Interviewer: How does an antibody grip a site where greasy helical side chains lie beside charged and polar groups? The target is a DUF982 domain-containing protein from Mesorhizobium.

Its sequence is: MARHWFYSPVPVSCERAGMCYHVNNVERAAEELLKWTKRGPKWNYAVRICMACLADQMPTQEARKAFESAANEEGMFLTPS

The starting antibody Fv is: VH: EVQLVQSGAEVKKPGSSVKVSCKASGGSSLLFLVSWVRQAPGQGLEWMGGIFPIFGITNYAQKFQGRVTITADESTSTAYMELSSLRSEDTAVYYCARRDLSSSDDKGPSWGQGTLVTVSS VL: NFMLTQPHSVSESPGKTVTISCTRSSGNIIDYSVYWYQQRPGSAPTTVIYRHDERPSGVPDRFSGSIDSSSNSASLTISGLKTEDEADYYCQSSASPDFNAVFGGGTKLTVL

This is the structural model for those sequences.
Amino acid sequence: MARHWFYSPVPVSCERAGMCYHVNNVERAAEELLKWTKRGPKWNYAVRICMACLADQMPTQEARKAFESAANEEGMFLTPS
Amino acid sequence: EVQLVQSGAEVKKPGSSVKVSCKASGGSSLLFLVSWVRQAPGQGLEWMGGIFPIFGITNYAQKFQGRVTITADESTSTAYMELSSLRSEDTAVYYCARRDLSSSDDKGPSWGQGTLVTVSS
Amino acid sequence: NFMLTQPHSVSESPGKTVTISCTRSSGNIIDYSVYWYQQRPGSAPTTVIYRHDERPSGVPDRFSGSIDSSSNSASLTISGLKTEDEADYYCQSSASPDFNAVFGGGTKLTVL
């Protein structure tokens, strides 16, 4: 059961129209980060921020920002929030 | 729930290194943090560093940066802390603590039994 | 960086109530989870409070945690004191964006 909900979802893995996977919370964002392969600077930051948020040491919206940047770095499809 | 068992006590000479292990059993979460905390005789708890094993991300207290290395072997569910260039002030009990970060299992850390490391000439 | 300040010792009689404070030197204590650990002599610490005021399974409800934003402090309150509550008590919190932990200096509780 997730406790760290985003104000608005982050769409990822949009391979086709109508196939966007929506990430609504930090718990799911952490699971997505685990799957990604580029693991560049935005990914590293997002992992640290999401983990801090899961530990109740960071506001959820900071995790959303960090995750969104990591998604862009990984080449995932995003829609404007 | 999660049980943490640490390696046995060690006696070390100044200038050497020690590597303490912490084996977990009973945990099911992939999202967990392992921390290392020491306690010198008669003193309080001092955080040394930690690792998120699934991501391979570590962080160390400034005091120990350059002397401590924290690793994990997920195939054996074991975390390690290695402290080098030992001094007599490193004599302490070394604890591992594990915190599951999944929302349903996040009920604070479980602690290992502690490992006494004695540094003497 | 910040510090967590605890009283060095507190004492109280069986059946009474004690409160142990934990004051954060910088950053708002409400923004960072506070944990409380009990350590009996010769034993490893155990968690008695997590996320400010929650109890793990097996911890009696006479243990409670609270936050006071005006004094920037957390408190562990133990009511109905028992002799088995005699232990050292540590608070712990963290700072963003890291998962670095900071412990208070510890409080020795004596039950007379």

Designer: It has to match both kinds of chemistry. At the start, VH loops cover helical target residues such as Leu34, Met51 and Leu54, while VL loops meet the target's loop residues Asp56 and Gln57. Structures and outcomes alike are computer predictions, with nothing measured in a lab. Binder residues are marked VH or VL, and numbering is sequential along each chain.

Interviewer: What happens in the first step, VH Phe52His + VH Ser103Ile?

Designer: Predicted affinity decreases. Beforehand, VH Phe52 in CDR-H2 rests against target Met51, and VH Ser103 in CDR-H3 hydrogen-bonds to the backbone of target Met1. Isoleucine has no hydroxyl for such a bond, but the variant has no reliable pose, and neither mutation can be singled out. The start remains the parent sequence.

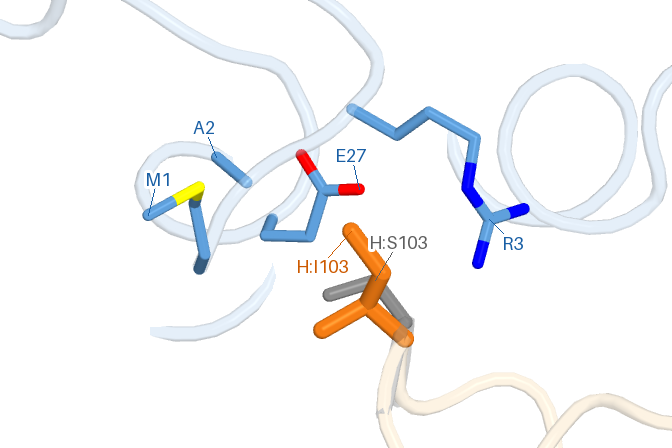
VH Ser103Ile is shown near target Met1, Arg3 and Glu27, with the old side chain gray, the new one orange and target residues blue. Throughout, dashed lines are the polar contacts of just the one model drawn; some don't hold up in repeat predictions, and the text doesn't count them.

Interviewer: And VH Phe52Trp + VH Phe55Ile + VL Ser96Leu?

Designer: The modelled interaction gets weaker. In the parent sequence, VH Phe55 in CDR-H2 lies on a hydrophobic patch formed by target Leu33, Leu34, Trp43, Val47 and Met51. Isoleucine may cover less of it, tryptophan may crowd target Met51, and leucine cannot copy the hydrogen bond from VL Ser96 to the target's Gln57 backbone. The new placement is too uncertain to check these ideas.

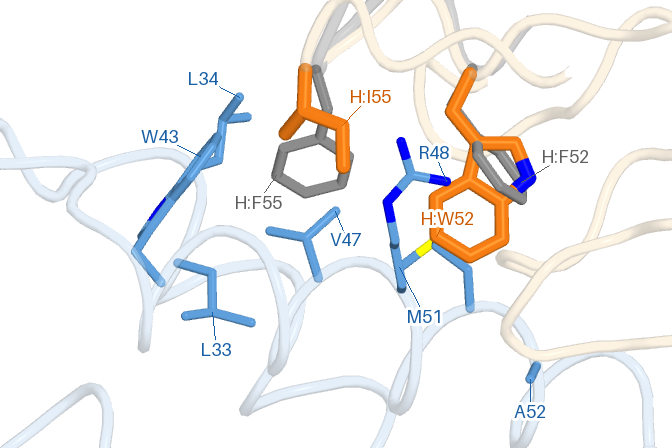
VH Phe55Ile + VH Phe52Trp are laid onto the earlier pose, beside target Leu34, Trp43 and Met51.

Interviewer: What about VH Leu31Ile + VH Phe52His + VL Phe99Leu?

Designer: This set is predicted to stabilize the complex and becomes the parent sequence. In CDR-L3, VL Phe99 only grazes target Arg48, whereas leucine settles against target Met51, Ala52, Ala55 and Gln57. VH Ile31 closes in on target Met51, VH His52 keeps its contact there, and VH Asn59 gains a hydrogen bond to target Arg48. A snugger fit along the helix is plausible, with credit going to the whole set.

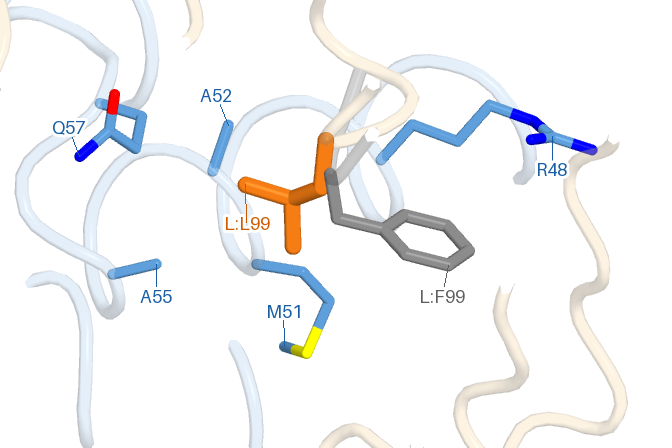
VL Phe99Leu is shown with target Arg48, Met51, Ala52, Ala55 and Gln57.

Interviewer: How does VH Phe55Leu + VL Asp31Asn fare?

Designer: Predicted affinity decreases sharply, and no dependable pose emerges. VL Asp31 in CDR-L1 only skims the target from Asp56 to Pro59, while VH Phe55 fills the hydrophobic patch. Leucine is greasy too, but lacks the broad, flat ring. That loss seems the likelier cause, although the pair does not isolate it.

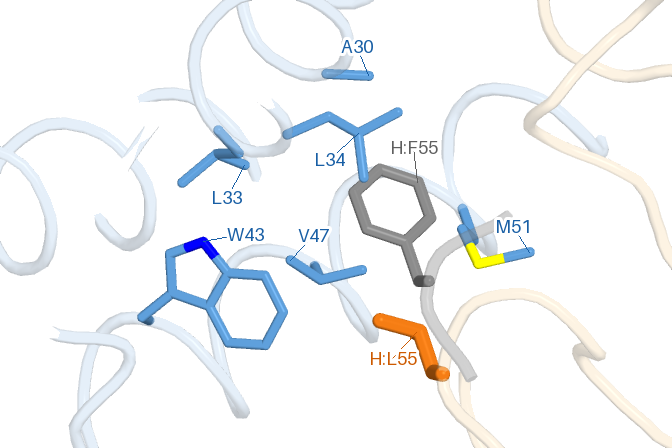
VH Phe55Leu is shown among target Leu33, Leu34, Trp43, Val47 and Met51.

Interviewer: What comes of VH Ile31Trp + VH Ile57Asp?

Designer: It is computed to be highly unfavorable. VH Ile31 in CDR-H1 touches target Met51, and VH Ile57 in CDR-H2 leans on target Arg48. Aspartate might seem a natural partner for arginine, but it gives up nonpolar surface, and tryptophan may be too large for its spot. Without a trustworthy pose, both remain guesses.

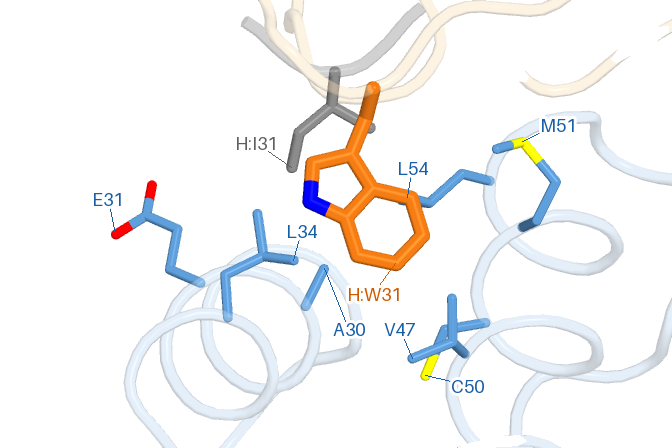
VH Ile31Trp is shown near target Ala30, Leu34, Met51 and Leu54.

Interviewer: And the single mutation VH Leu30Arg?

Designer: Predicted affinity is essentially unchanged. This CDR-H1 leucine has no lasting target contact, while arginine forms a salt bridge with target Glu31. The attraction may only repay the cost of drawing both charges out of water. The parent sequence keeps leucine.

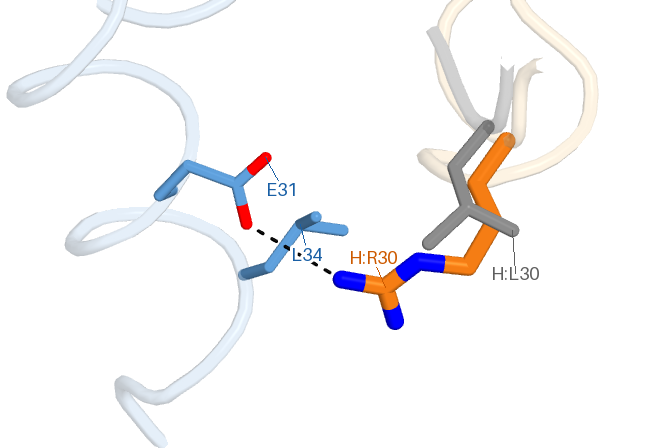
VH Leu30Arg is shown with target Glu31 and Leu34.

Interviewer: What does VL Pro97Glu do?

Designer: It is predicted to destabilize the complex severely. The proline, in CDR-L3, nestles against target Ile49 and Met58, whereas the glutamate variant cannot be placed with confidence. A charge probably suits those nonpolar neighbors poorly, and removing proline may also loosen the loop.

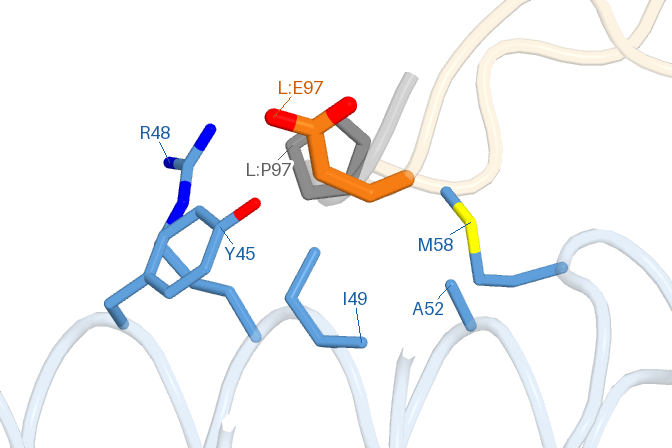
VL Pro97Glu is shown near target Arg48, Ile49 and Met58.

Interviewer: And VL Ser94Gly?

Designer: The modelled interaction gets stronger, so glycine joins the parent sequence. This CDR-L3 position keeps its backbone hydrogen bond to target Gln57 and loses serine's packing there. Nearby, VL Leu99 trades target Met51 for Arg48, and VL Pro97 leaves target Ile49. Glycine may let the loop settle more comfortably, but the contacts alone do not explain the gain.

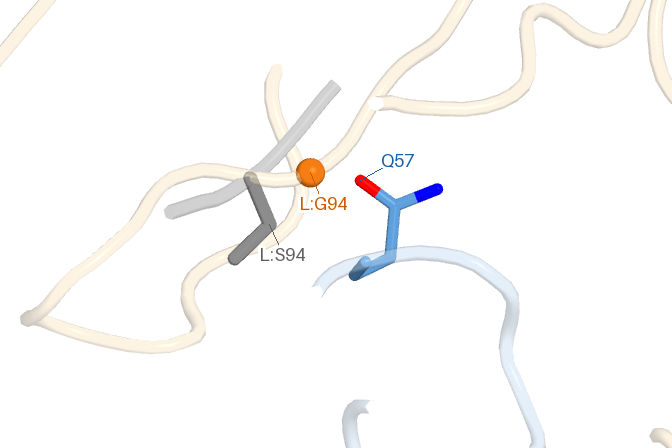
VL Ser94Gly is shown beside target Gln57.

Interviewer: How does the step to VH Asp100Gly turn out?

Designer: The modelled interaction gets much weaker, with no well-defined pose. VH Asp100 makes no persistent contact with the target, so no lost contact accounts for this. It may help shape CDR-H3, and glycine could leave that loop too flexible to hold VH Leu101 against target Leu54 and Ala55.

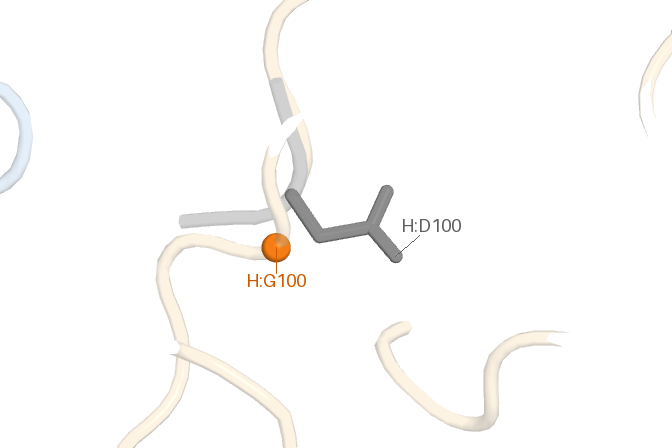
VH Asp100Gly is shown with no target residue close enough to draw.

Interviewer: What about VH Ile57Ala + VL Tyr32Ile + VL Tyr35Trp?

Designer: Predicted affinity decreases steeply. VH Ile57 lies against target Val47 and Arg48, but alanine falls short of both, and the hydrogen bonds from VH Thr58 and VH Asn59 to that arginine vanish. In CDR-L1, VL Ile32 merely brushes target Gln57 where tyrosine sits firmly, and VL position 35 stays peripheral. A new salt bridge from VL Asp98 to target Arg48 apparently cannot make up the difference.

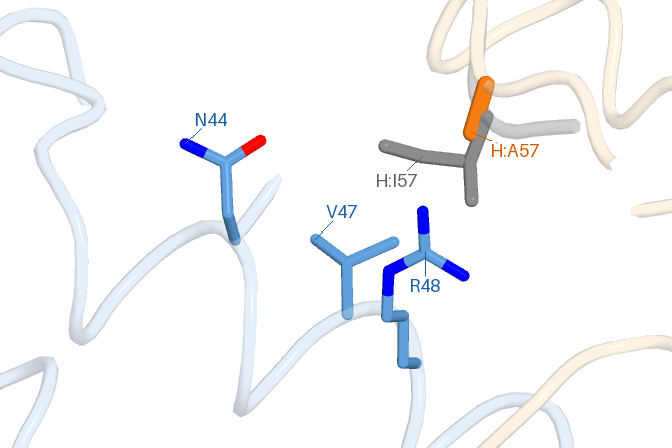
VH Ile57Ala is shown with target Asn44, Val47 and Arg48.

Interviewer: And VH Leu101Phe + VL Tyr35Pro + VL Leu99Thr?

Designer: The combination is computed to be unfavorable. VH Phe101 meets target Leu54 and Ala55 just as leucine does. However, VL Thr99 loses leucine's hold on target Arg48 and Ala52, and VL Pro35 gives up tyrosine's light touch. The smaller, more polar threonine may be responsible, or proline may distort its strand.

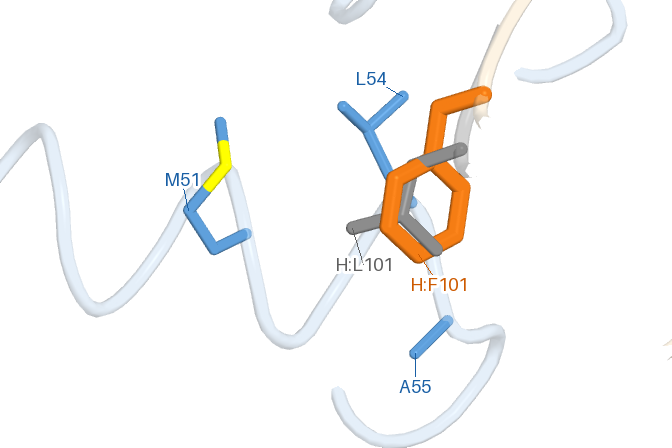
VH Leu101Phe is shown with target Met51, Leu54 and Ala55.

Interviewer: What happens with VH Ser103Phe + VL Gly94Tyr?

Designer: The pair is predicted to destabilize the complex. Both positions swap a hydrogen bond for packing: VH Phe103 against target Met1 and Ala2, and VL Tyr94 against target Gln57. Some contacts appear elsewhere, but VH Thr58 loses its bond to target Arg48, and packing around target Asp56 thins. The added bulk may nudge the binder out of position.

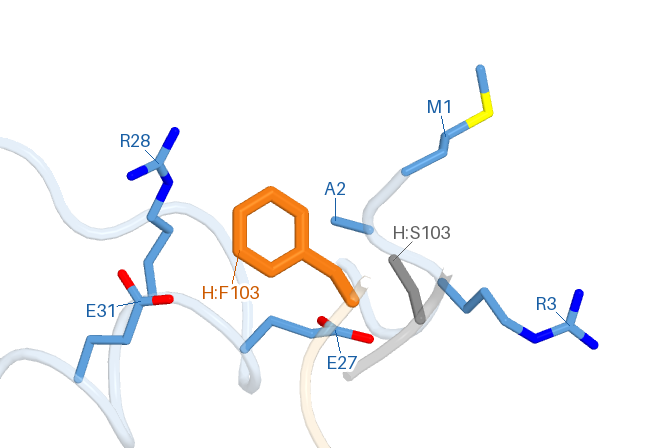
VH Ser103Phe is shown near target Met1, Ala2, Arg3 and Glu27.

Interviewer: How about VH Arg99Leu + VL Ala101Tyr?

Designer: Predicted affinity increases, and both mutations enter the parent sequence. VH Arg99 in CDR-H3 has a salt bridge to target Asp56 and a hydrogen bond to the target's Ala55 backbone, while leucine hardly reaches that alanine. In CDR-L3, VL Tyr101 gains a contact with target Gln57 that VL Ala101 lacks. The new packing may outweigh the lost bonds, or arginine may be costly to bury; this step cannot separate the two.

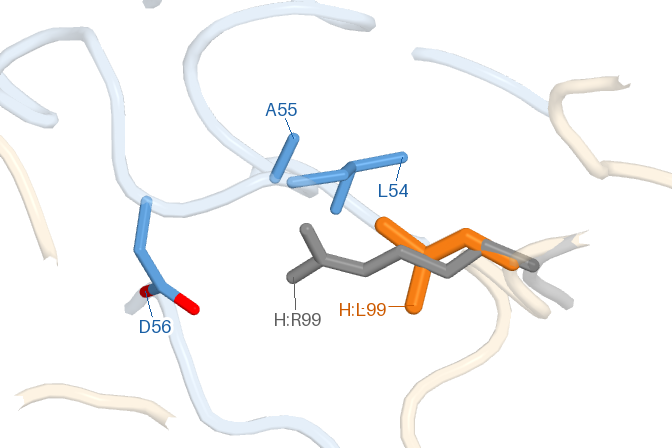
VH Arg99Leu is shown with target Leu54, Ala55 and Asp56.

Interviewer: And VH Phe55Arg + VH Ile57Leu + VL Ser33Tyr?

Designer: The modelled interaction gets far weaker, and the pose becomes unreliable. Arginine would bring a charge to the hydrophobic patch under VH Phe55. Leucine reshapes the side chain facing target Val47 and Arg48, and tyrosine could crowd the backbone hydrogen bonds from VL Ser33 to target Asp56 and Gln57. Any of these could contribute.

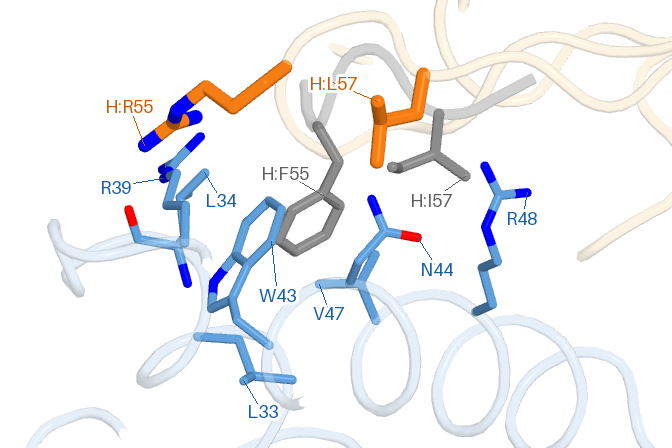
VH Phe55Arg + VH Ile57Leu are laid onto the earlier pose, near target Leu34, Trp43, Val47 and Arg48.

Interviewer: What follows from VH Leu101Val + VL Arg51Lys + VL Leu99Phe?

Designer: They are computed to be strongly unfavorable. VH Val101 still touches target Leu54 and Ala55. In CDR-L2, VL Lys51 keeps the salt bridge to target Asp56 but loses packing against target Arg3 while staying near its like charge. VL Phe99 extends from target Arg48 to Tyr45 and Ile49. With so much kept or added, the contacts do not explain a drop this large.

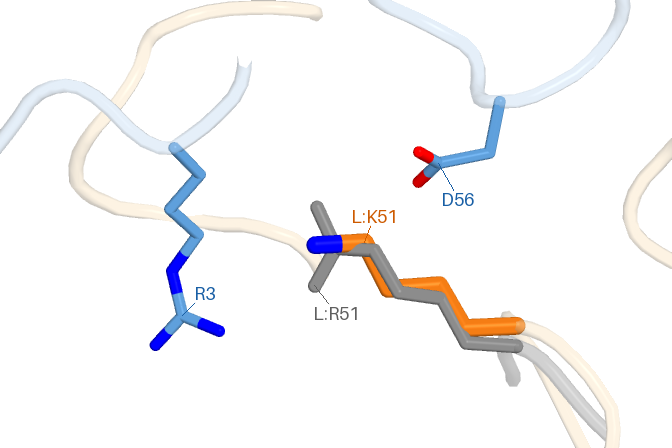
VL Arg51Lys is shown with target Arg3 and Asp56.

Interviewer: And VL Ser96Tyr?

Designer: The modelled interaction stays about level. The CDR-L3 serine scarcely meets target Gln57 and Met58, while tyrosine rests on that methionine. The contact may be too exposed to matter, and the mutation is not carried forward.

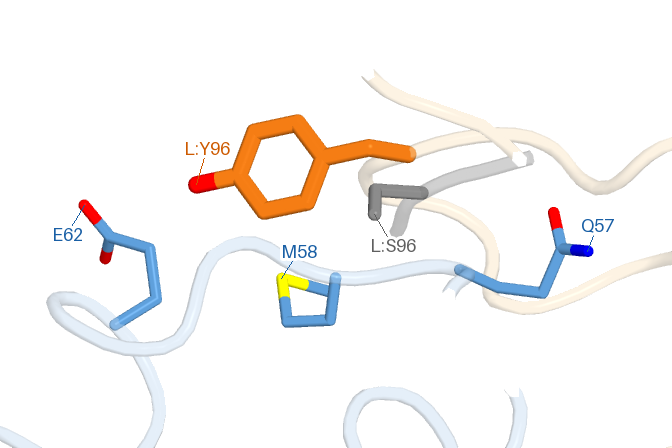
VL Ser96Tyr is shown near target Gln57, Met58 and Glu62.

Interviewer: Which design comes out best overall?

Designer: The one carrying VH Leu31Ile + VH Phe52His + VH Arg99Leu + VL Ser94Gly + VL Phe99Leu + VL Ala101Tyr. Its modelled interaction is far stronger than at the start, and its interface is predicted with moderate confidence.

Its sequence is: VH: EVQLVQSGAEVKKPGSSVKVSCKASGGSSLIFLVSWVRQAPGQGLEWMGGIHPIFGITNYAQKFQGRVTITADESTSTAYMELSSLRSEDTAVYYCARLDLSSSDDKGPSWGQGTLVTVSS VL: NFMLTQPHSVSESPGKTVTISCTRSSGNIIDYSVYWYQQRPGSAPTTVIYRHDERPSGVPDRFSGSIDSSSNSASLTISGLKTEDEADYYCQSGASPDLNYVFGGGTKLTVL

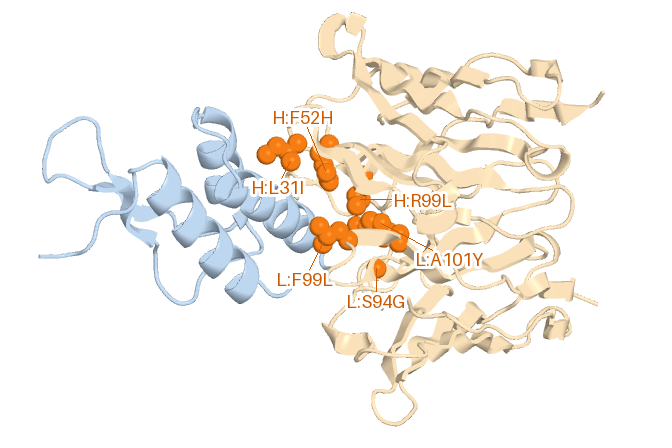
The whole final complex is shown with the target pale blue, the binder pale orange and side chains that differ from the start as orange spheres.

Interviewer: So what does this target want from a binder?

Designer: Over the helices, the predictions favor well-fitted hydrophobic side chains: aromatic VH Phe55 on the patch around target Trp43, VH Ile31 on target Met51, and VH Leu101 on target Leu54 and Ala55. Target Arg48 is flanked by VH Ile57 and VL Leu99, with hydrogen bonds from VH Thr58 and VH Asn59.

At the target's Asp56 and Gln57, they favor backbone hydrogen bonds from the small VL Ser33 and VL Gly94, a salt bridge from VL Arg51, and aromatic packing from VL Tyr32 and VL Tyr101. Many of these preferences rest on contacts or grouped mutations, so they are tentative.

The predictions argue most directly against VL Pro97Glu and VH Asp100Gly, and they disfavor every set that replaces VH Phe55 or VH Ile57. An extra contact at the rim, as with VH Arg30 or VL Tyr96, brings no clear predicted gain.